Designing a Minibinder Against a Bacillus cereus Group 5'-Nucleotidase

The starting design was a helical minibinder of 65 residues that laid its second and third helices against a 5'-nucleotidase from the Bacillus cereus group. All structures and outcomes described here were computed by a structure prediction model rather than measured, and real binding may differ.

Target sequence, possibly one domain of the protein: MHNWKVTGVDTHSSEHKAVVDLVNKGILEIPKTEDGKYTNIASINTKDAITKEEIVALSQKVNINPNQFNHVKTKGEFYKKLNKIIEKM

Starting binder sequence: MSSKKSIAKMAKELRQQINELLKTRGKYNPTLRKFLIRKRKKVDTNDEETLQRIRIIVRNIRKSS

Backbone model:
Amino acid sequence: MHNWKVTGVDTHSSEHKAVVDLVNKGILEIPKTEDGKYTNIASINTKDAITKEEIVALSQKVNINPNQFNHVKTKGEFYKKLNKIIEKM
Amino acid sequence: MSSKKSIAKMAKELRQQINELLKTRGKYNPTLRKFLIRKRKKVDTNDEETLQRIRIIVRNIRKSS
């Protein structure tokens, strides 16, 4: 069983929408829980820092220049911009 | 430089892959369905650069579970 949620912002925010859109588009993988216990819900926290390694990996997966994301600091900022770029592609 | 025949073949294959995704993963996923329909319209332009970009995205979607 694989349940997940977006945290760090309310459900009406553009960052929440961007994360949900990317997952539903099959571009962003839902985080895996290691043990699958009933109380463990995989989550994507939009306030978490995004790492350079994460930016490069996902950008290359979809053929986007990672330097388009030089200004983003958080996962929410990254996914919001990524979703906009992919939509325009 | 790709030939027009090669571009048309790539477009045909890509339309088929998108249509298959629409029947399967797009059936109960409105966000994915709308996204794929929008990209399928762009496939019809037969623009090589556009086809290459969409091909990468579609390949990524097909590999995801």
């Amino acid at each position: 069983m694989h349940n997940w949620k977006v945290t760090g912002v309310d459900t009406h925010s553009s960052e929440h929408k961007a994360v949900v859109d990317l997952v539903n588009k099959g571009i962003l993988e839902i985080p895996k829980t290691e043990d699958g216990k009933y109380t463990n819900i995989a989550s994507i926290n939009t306030k978490d820092a995004i790492t350079k390694e994460e930016i490069v990996a996902l950008s290359q997966k979809v053929n986007i220049n990672p330097n388009q994301f030089n200004h983003v600091k958080t996962k929410g900022e990254f996914y919001k911009k990524l979703n906009k770029i992919i939509e325009k592609m | 430089m790709s030939s027009k025949k090669s571009i048309a073949k790539m477009a045909k294959e890509l339309r088929q892959q998108i249509n298959e995704l629409l029947k399967t993963r797009g059936k109960y996923n409105p966000t994915l369905r709308k996204f794929l329909i929008r990209k399928r319209k762009k496939v019809d332009t037969n623009d090589e650069e556009t086809l290459q970009r969409i091909r990468i995205i579609v390949r990524n979607i097909r590999k995801s579970s």

Just before binder helix 2, Asn29 hydrogen bonded to the backbone of target Asn24. Along the helix, Thr31 rested on target Asp21 and Asn24, Leu32 met target Lys25, and Phe35 spanned target Lys25, Ile86 and Glu87. Binder Arg38 formed a salt bridge with target Glu87, while binder Lys39 and Lys42 hydrogen bonded to the target backbone from Ile86 to Met89, where a helix ends.

On binder helix 3, Arg53 and Ile57 lay against target Met89, Ile56 against target Val62 and Asn63, and Asn60 against target Lys61. In the binder's tail, Ser64 touched target Gly26 and hydrogen bonded to its backbone.

1. The pair L32Y and I56V was predicted to be strongly deleterious relative to the starting design. Binder Leu32 had touched target Lys25, and binder Ile56 had covered target Val62 and Asn63. Tyrosine may have crowded the first site, or valine underfilled the second, but the model could not place the variant reliably enough to tell.

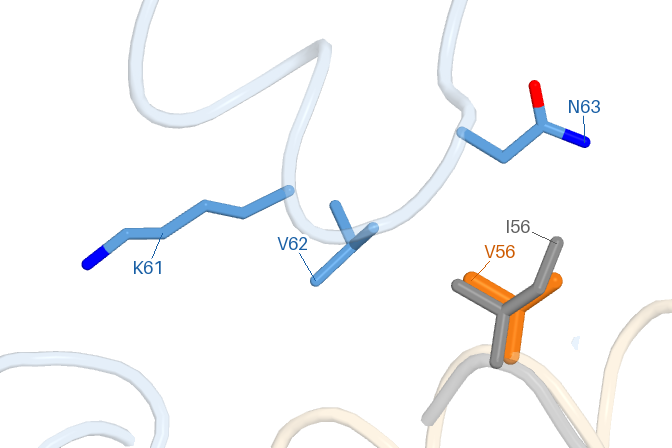
The I56V mutation beside target Lys61, Val62 and Asn63, with the old side chain gray, the new one orange and target residues blue. Only one of the repeated predictions is pictured each time, with dashes for its possible hydrogen bonds; the text follows the consensus of the predictions, so the two can differ.

2. With L32P and K39Y, the binder was much less likely to bind, by the model, and had no dependable bound structure. Proline lacks the amide hydrogen that a helix needs and may have distorted helix 2 near target Lys25. Tyrosine removed the charged amine with which binder Lys39 could bond to the backbone of target Ile86, Glu87 and Met89. Neither mutation was kept.

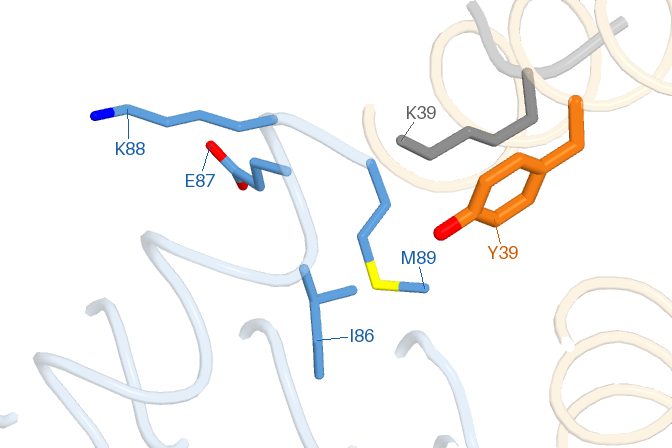
The K39Y mutation near target Ile86, Glu87, Lys88 and Met89.

3. Combining R53N and S64A increased predicted affinity greatly, and this variant became the working design. Binder Asn53 kept the arginine's contact with target Met89 and added a hydrogen bond to target Asn63. Binder Ala64 still rested on target Gly26, though without the serine's hydrogen bond. Binder Arg38 settled against target Glu87, while also approaching the like charge of target Lys25. A short, neutral amide may have suited position 53 better than a long cation, but neither mutation was tested alone.

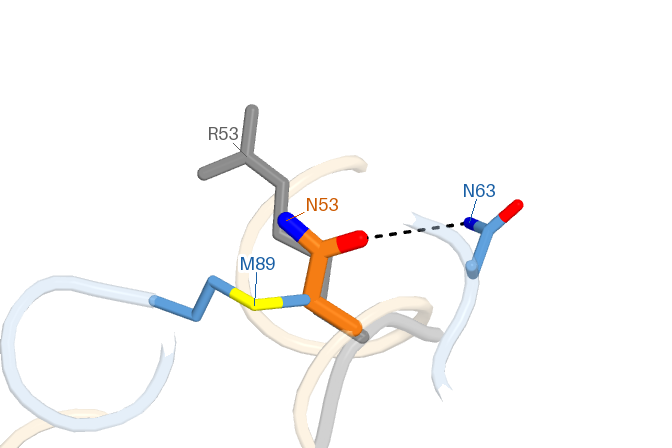
The R53N mutation with target Asn63 and Met89.

4. A variant carrying F35I and K42V was computed to be highly unfavorable against the new working design. Binder Ile35 touched target Asp21 and Lys25 but no longer reached target Ile86 and Glu87 as the phenyl ring had. Binder Val42, short and nonpolar, made no lasting contact, whereas the lysine had hydrogen bonded to the backbone of target Lys88 and Met89. Both mutations thus gave up contacts with the end of the target chain.

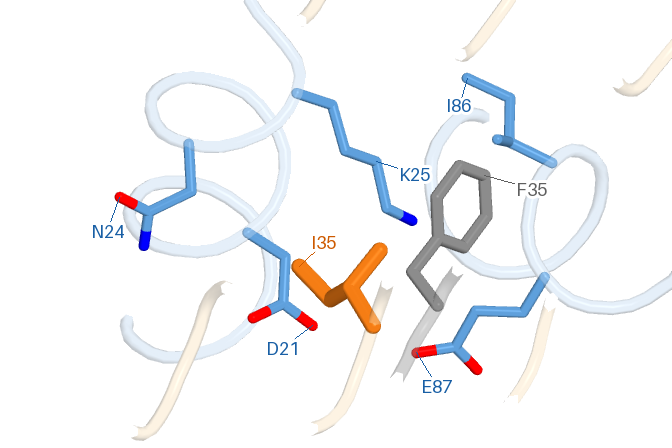
The F35I mutation among target Asp21, Asn24, Lys25, Ile86 and Glu87.

5. On its own, F35I was predicted to be about neutral, and it was not adopted. The isoleucine again traded target Ile86 and Glu87 for target Asp21, while binder Ile57 picked up target Ile86, perhaps in compensation. An aromatic ring therefore seemed dispensable at position 35. The comparison also pointed to K42V as the source of the previous variant's large loss, at least alongside Ile35, probably through the missing hydrogen bonds.

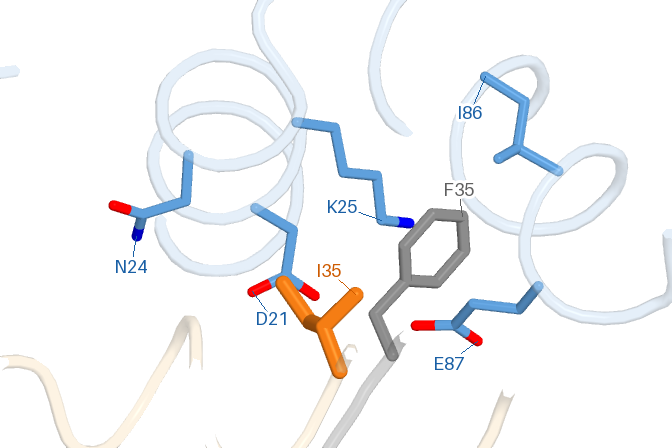
The single mutation F35I, shown with target Asp21, Asn24, Lys25, Ile86 and Glu87.

6. When F35E was paired with K42Q, predicted affinity decreased sharply, and the model found no convincing placement. Glutamate put a negative charge where binder Phe35 had lain against the target's nonpolar Ile86 and acidic Glu87, a plausible mismatch despite nearby target Lys25. Glutamine can donate hydrogen bonds, but it lacks the charge that may have drawn binder Lys42 to the target backbone.

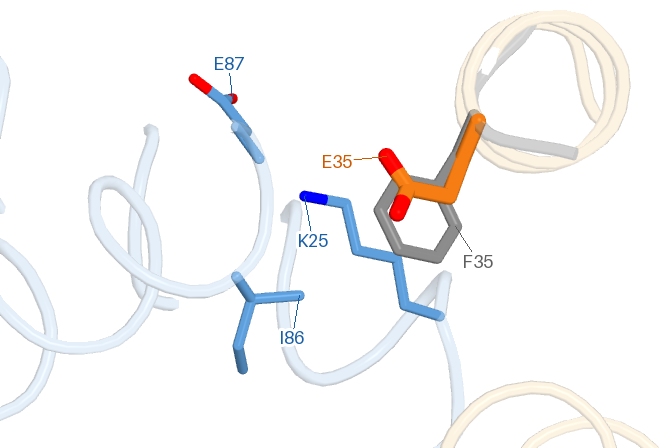
The F35E mutation next to target Lys25, Ile86 and Glu87.

7. Together, F35P, K42N, I57V and A64G were computed to be very unfavorable. Each shortened a binder side chain that had met the target, including Lys42 and Ile57 at target Met89, and proline could also have bent helix 2. The bound arrangement was too uncertain to show which change mattered.

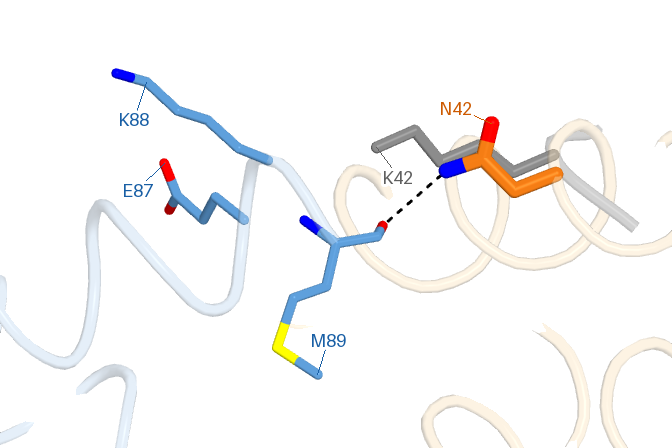
The K42N mutation alongside target Glu87, Lys88 and Met89.

8. The set R25H, K42P, I56F and R59Y left the binder far less likely to bind, by the model. Binder Arg25 had only grazed target Gly26, and binder Arg59 had no regular partner. The likelier causes were proline replacing the hydrogen-bonding Lys42 within binder helix 2, or a bulky ring at position 56 crowding target Val62 and Asn63. No trustworthy complex emerged to check either idea.

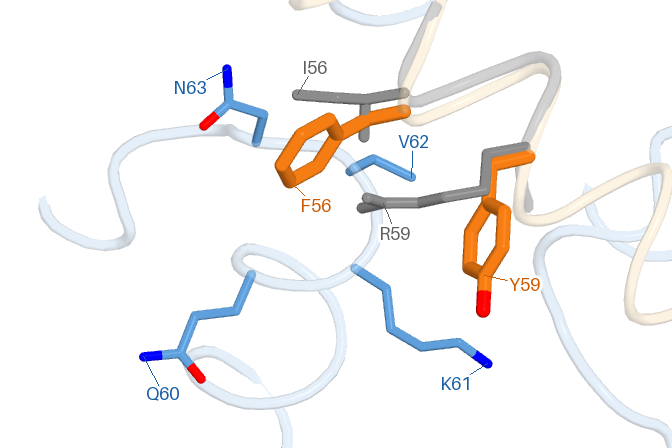
The I56F and R59Y mutations facing target Gln60, Lys61, Val62 and Asn63.

9. Introducing F35P with I57L was predicted to be severely deleterious. Binder Pro35 retained only target Lys25 among the phenylalanine's partners, and binder Leu57 touched that same lysine instead of target Met89. Binder Asn29, Thr31 and Leu32 lost contacts with target Asn24 or Lys25, although binder Asn60 gained target Ile27 and binder Ile61 gained target Lys25. The pattern suggested that proline had disturbed the start of helix 2, but the leucine may also have contributed.

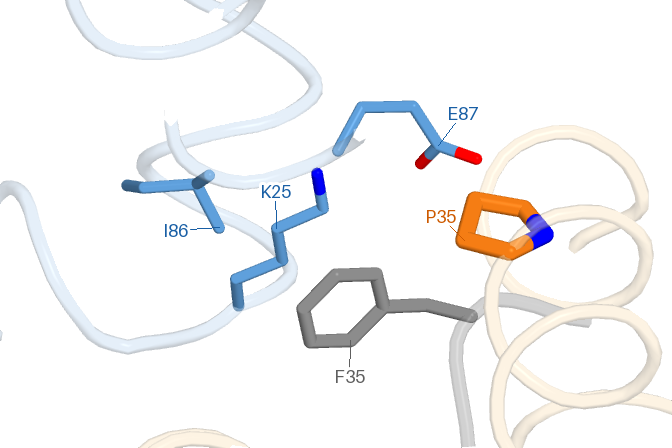
The F35P mutation with target Lys25, Ile86 and Glu87.

10. The single mutation K39I caused a large decrease in predicted affinity and left the binder's position unresolved. Binder Lys39 had lain against target Glu87 and hydrogen bonded to the backbone of target Ile86, Glu87 and Met89. The carboxyl end of a helix exposes carbonyl oxygens and carries a partial negative charge, which suits a flexible, positively charged donor. Isoleucine offers neither charge nor a side-chain donor, which probably explained the loss.

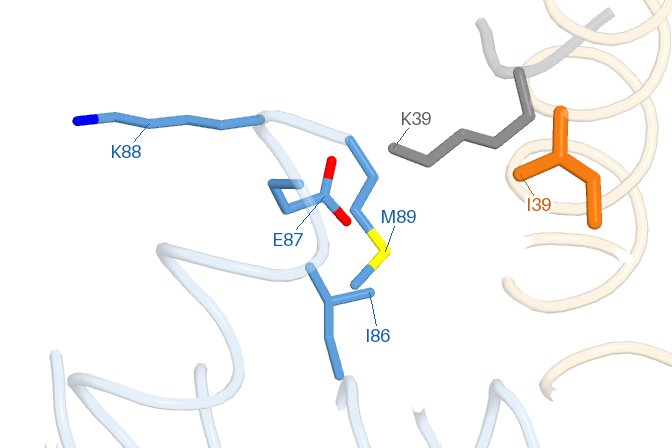
The K39I mutation beside target Ile86 through Met89.

11. N29S was computed to be favorable and entered the working design. In the loop before helix 2, binder Ser29 only brushed target Asn24, giving up the asparagine's hydrogen bond to its backbone, and binder Arg25 bonded there instead. Binder Thr31 lost its packing on target Asp21, Asn24 and Lys25, while binder Ile57 gained target Ile86 and binder Asn60 gained target Ile27. The benefit may have been indirect, with a smaller loop residue letting helix 3 settle onto nonpolar surface.

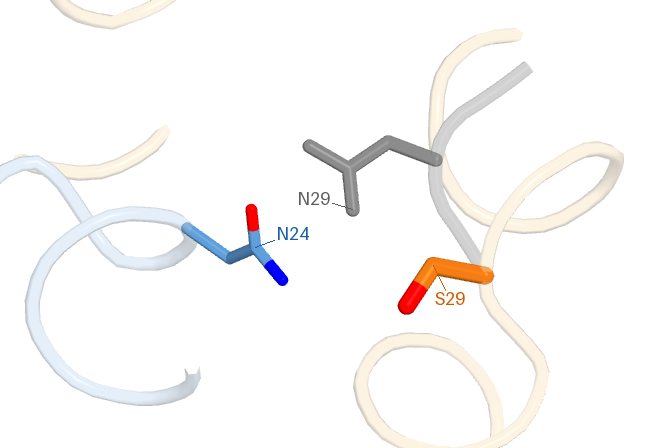
The N29S mutation near target Asn24.

12. The combination of T31S, L32T, N46K and N60H was predicted to be beneficial, and all four were carried forward. Binder Ser31 hydrogen bonded to target Asp21, which the threonine had only skimmed. Binder His60 kept the asparagine's contacts with target Ile27 and Lys61 and added a hydrogen bond to the latter's backbone. Binder position 32 stayed marginal, and position 46 still had no steady partner. Binder Ile57 extended its packing to target Ile27 and Val62, although binder Arg25 and Lys39 lost their bonds to target Asn24 and Ile86, respectively. The new bonds and fuller packing plausibly outweighed these losses, but no single mutation could be credited.

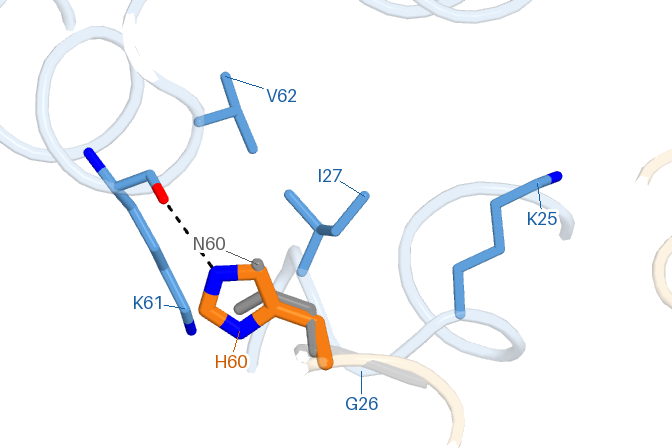
The N60H mutation among target Lys25, Gly26, Ile27, Lys61 and Val62.

13. After I57Y, the variant was less likely to bind, by the model, than the working design. Binder Ile57 had occupied a hydrophobic patch formed by target Ile27, Val62, Ile86 and Met89. Tyrosine kept the rest of the patch but missed Ile27, and neighboring binder Ile56 lost target Val62 and Asn63. Binder Lys42 also stopped packing against target Met89. The larger ring may have propped helix 3 away from the surface, and the isoleucine was retained.

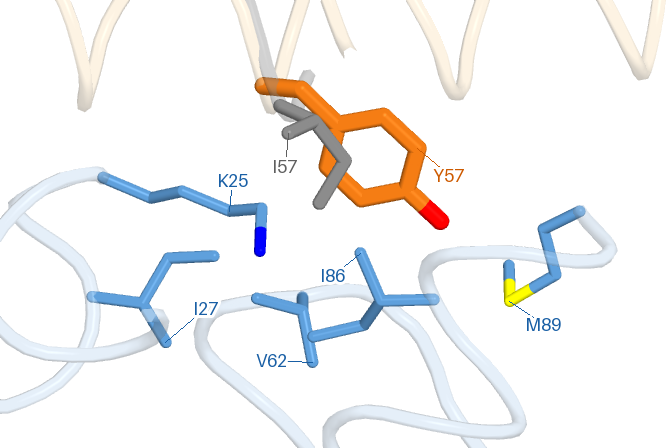
The I57Y mutation with target Lys25, Ile27, Val62, Ile86 and Met89.

14. A variant bearing F35Y, K39E, H60F and A64M was computed to be strongly unfavorable and could not be placed with confidence. Charge reversal at binder position 39, beside target Glu87 and its neighboring carbonyls, was a natural suspect given the K39I result. However, phenylalanine also lacks the polar ring atoms of binder His60, which had bonded to target Lys61, and the added bulk at positions 35 and 64 could have mattered.

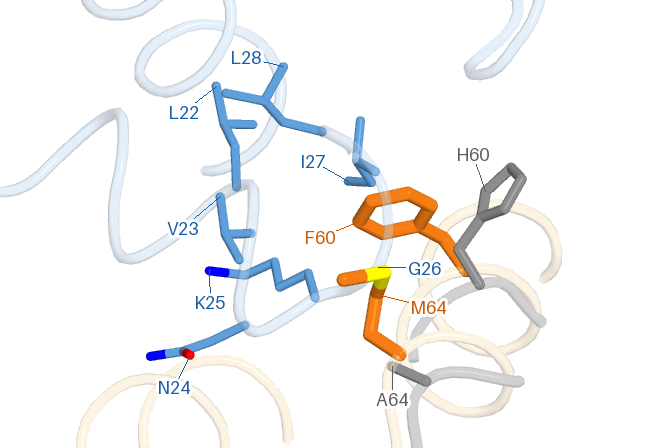
The H60F and A64M mutations near target Leu22 through Leu28, with the variant superimposed on the earlier design's pose.

15. With F35S, N53T, I56K and I61L, predicted affinity decreased steeply. Serine removed most of the nonpolar surface at binder position 35, and lysine brought a charge to where binder Ile56 had met target Val62 and Asn63. The other mutations altered binder Asn53, beside target Met89, and binder Ile61, which had both packed against target Lys25 and shared a backbone hydrogen bond with it. Lost hydrophobic packing was a reasonable explanation, though the model gave no reliable structure to support it.

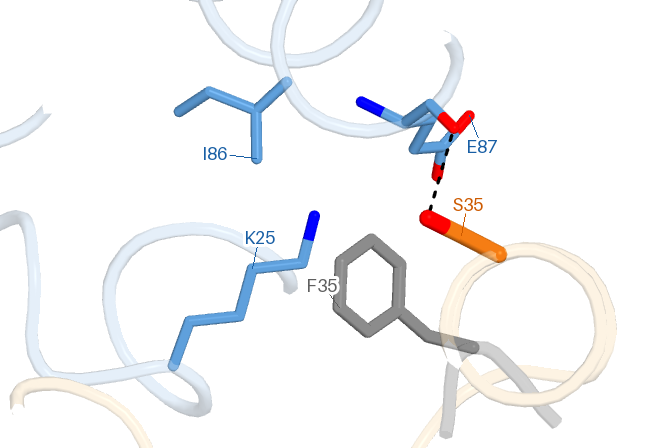
The F35S mutation opposite target Lys25, Ile86 and Glu87.

16. K39Y together with A64W was predicted to be highly deleterious. Binder Tyr39 touched target Met89 and hydrogen bonded to the backbone of target Ile86, but the lysine's bonds to target Glu87 and Met89 were gone. Binder Trp64 spread over target Val23, Asn24 and Gly26, a stretch that alanine had scarcely reached. The extra surface may have failed to repay the loss of the lysine, or the tryptophan may itself have been a burden.

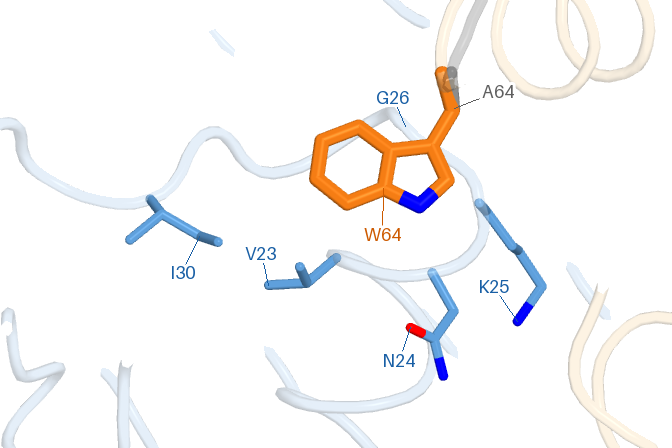
The A64W mutation beside target Val23, Asn24, Lys25, Gly26 and Ile30.

The best design overall was variant 12, which carried N29S, T31S, L32T, N46K, R53N, N60H and S64A. Its predicted affinity was far above that of the starting design, and its interface was modelled with confidence.

Final binder sequence: MSSKKSIAKMAKELRQQINELLKTRGKYSPSTRKFLIRKRKKVDTKDEETLQNIRIIVRHIRKAS

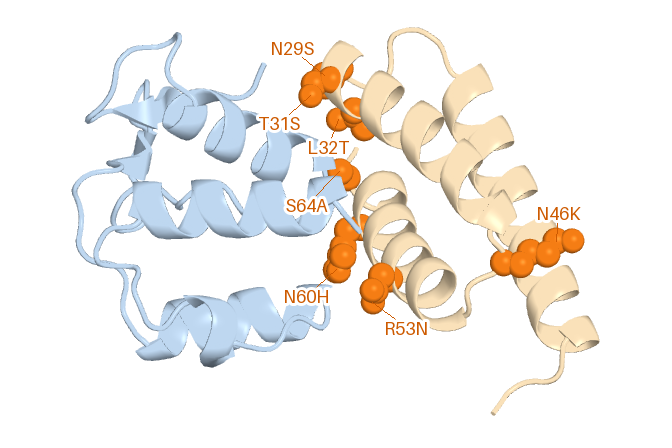
The final complex, with the target pale blue, the binder pale orange and side chains that differ from the start as orange spheres.

Against this target, the predictions favored lysines at binder positions 39 and 42, donating hydrogen bonds to the backbone of target Glu87 to Met89, with binder Arg38 forming a salt bridge nearby. They also favored a hydrophobic center, with phenylalanine or isoleucine at binder position 35, Ile56 against target Val62, Ile61 against target Lys25, and Ile57 in the patch of target Ile27, Val62, Ile86 and Met89.

Around that center, the preferred binder residues were small or neutral and polar: Ser29, Ser31 facing target Asp21, Asn53 by target Met89, His60 at target Lys61, and Ala64. Of these, only Ser29 was tested alone. The predictions argued most directly against replacing either lysine or putting tyrosine at position 57. Combined mutations also cautioned against proline in helix 2, an acidic or small polar residue at position 35, and changes of size or charge at position 56.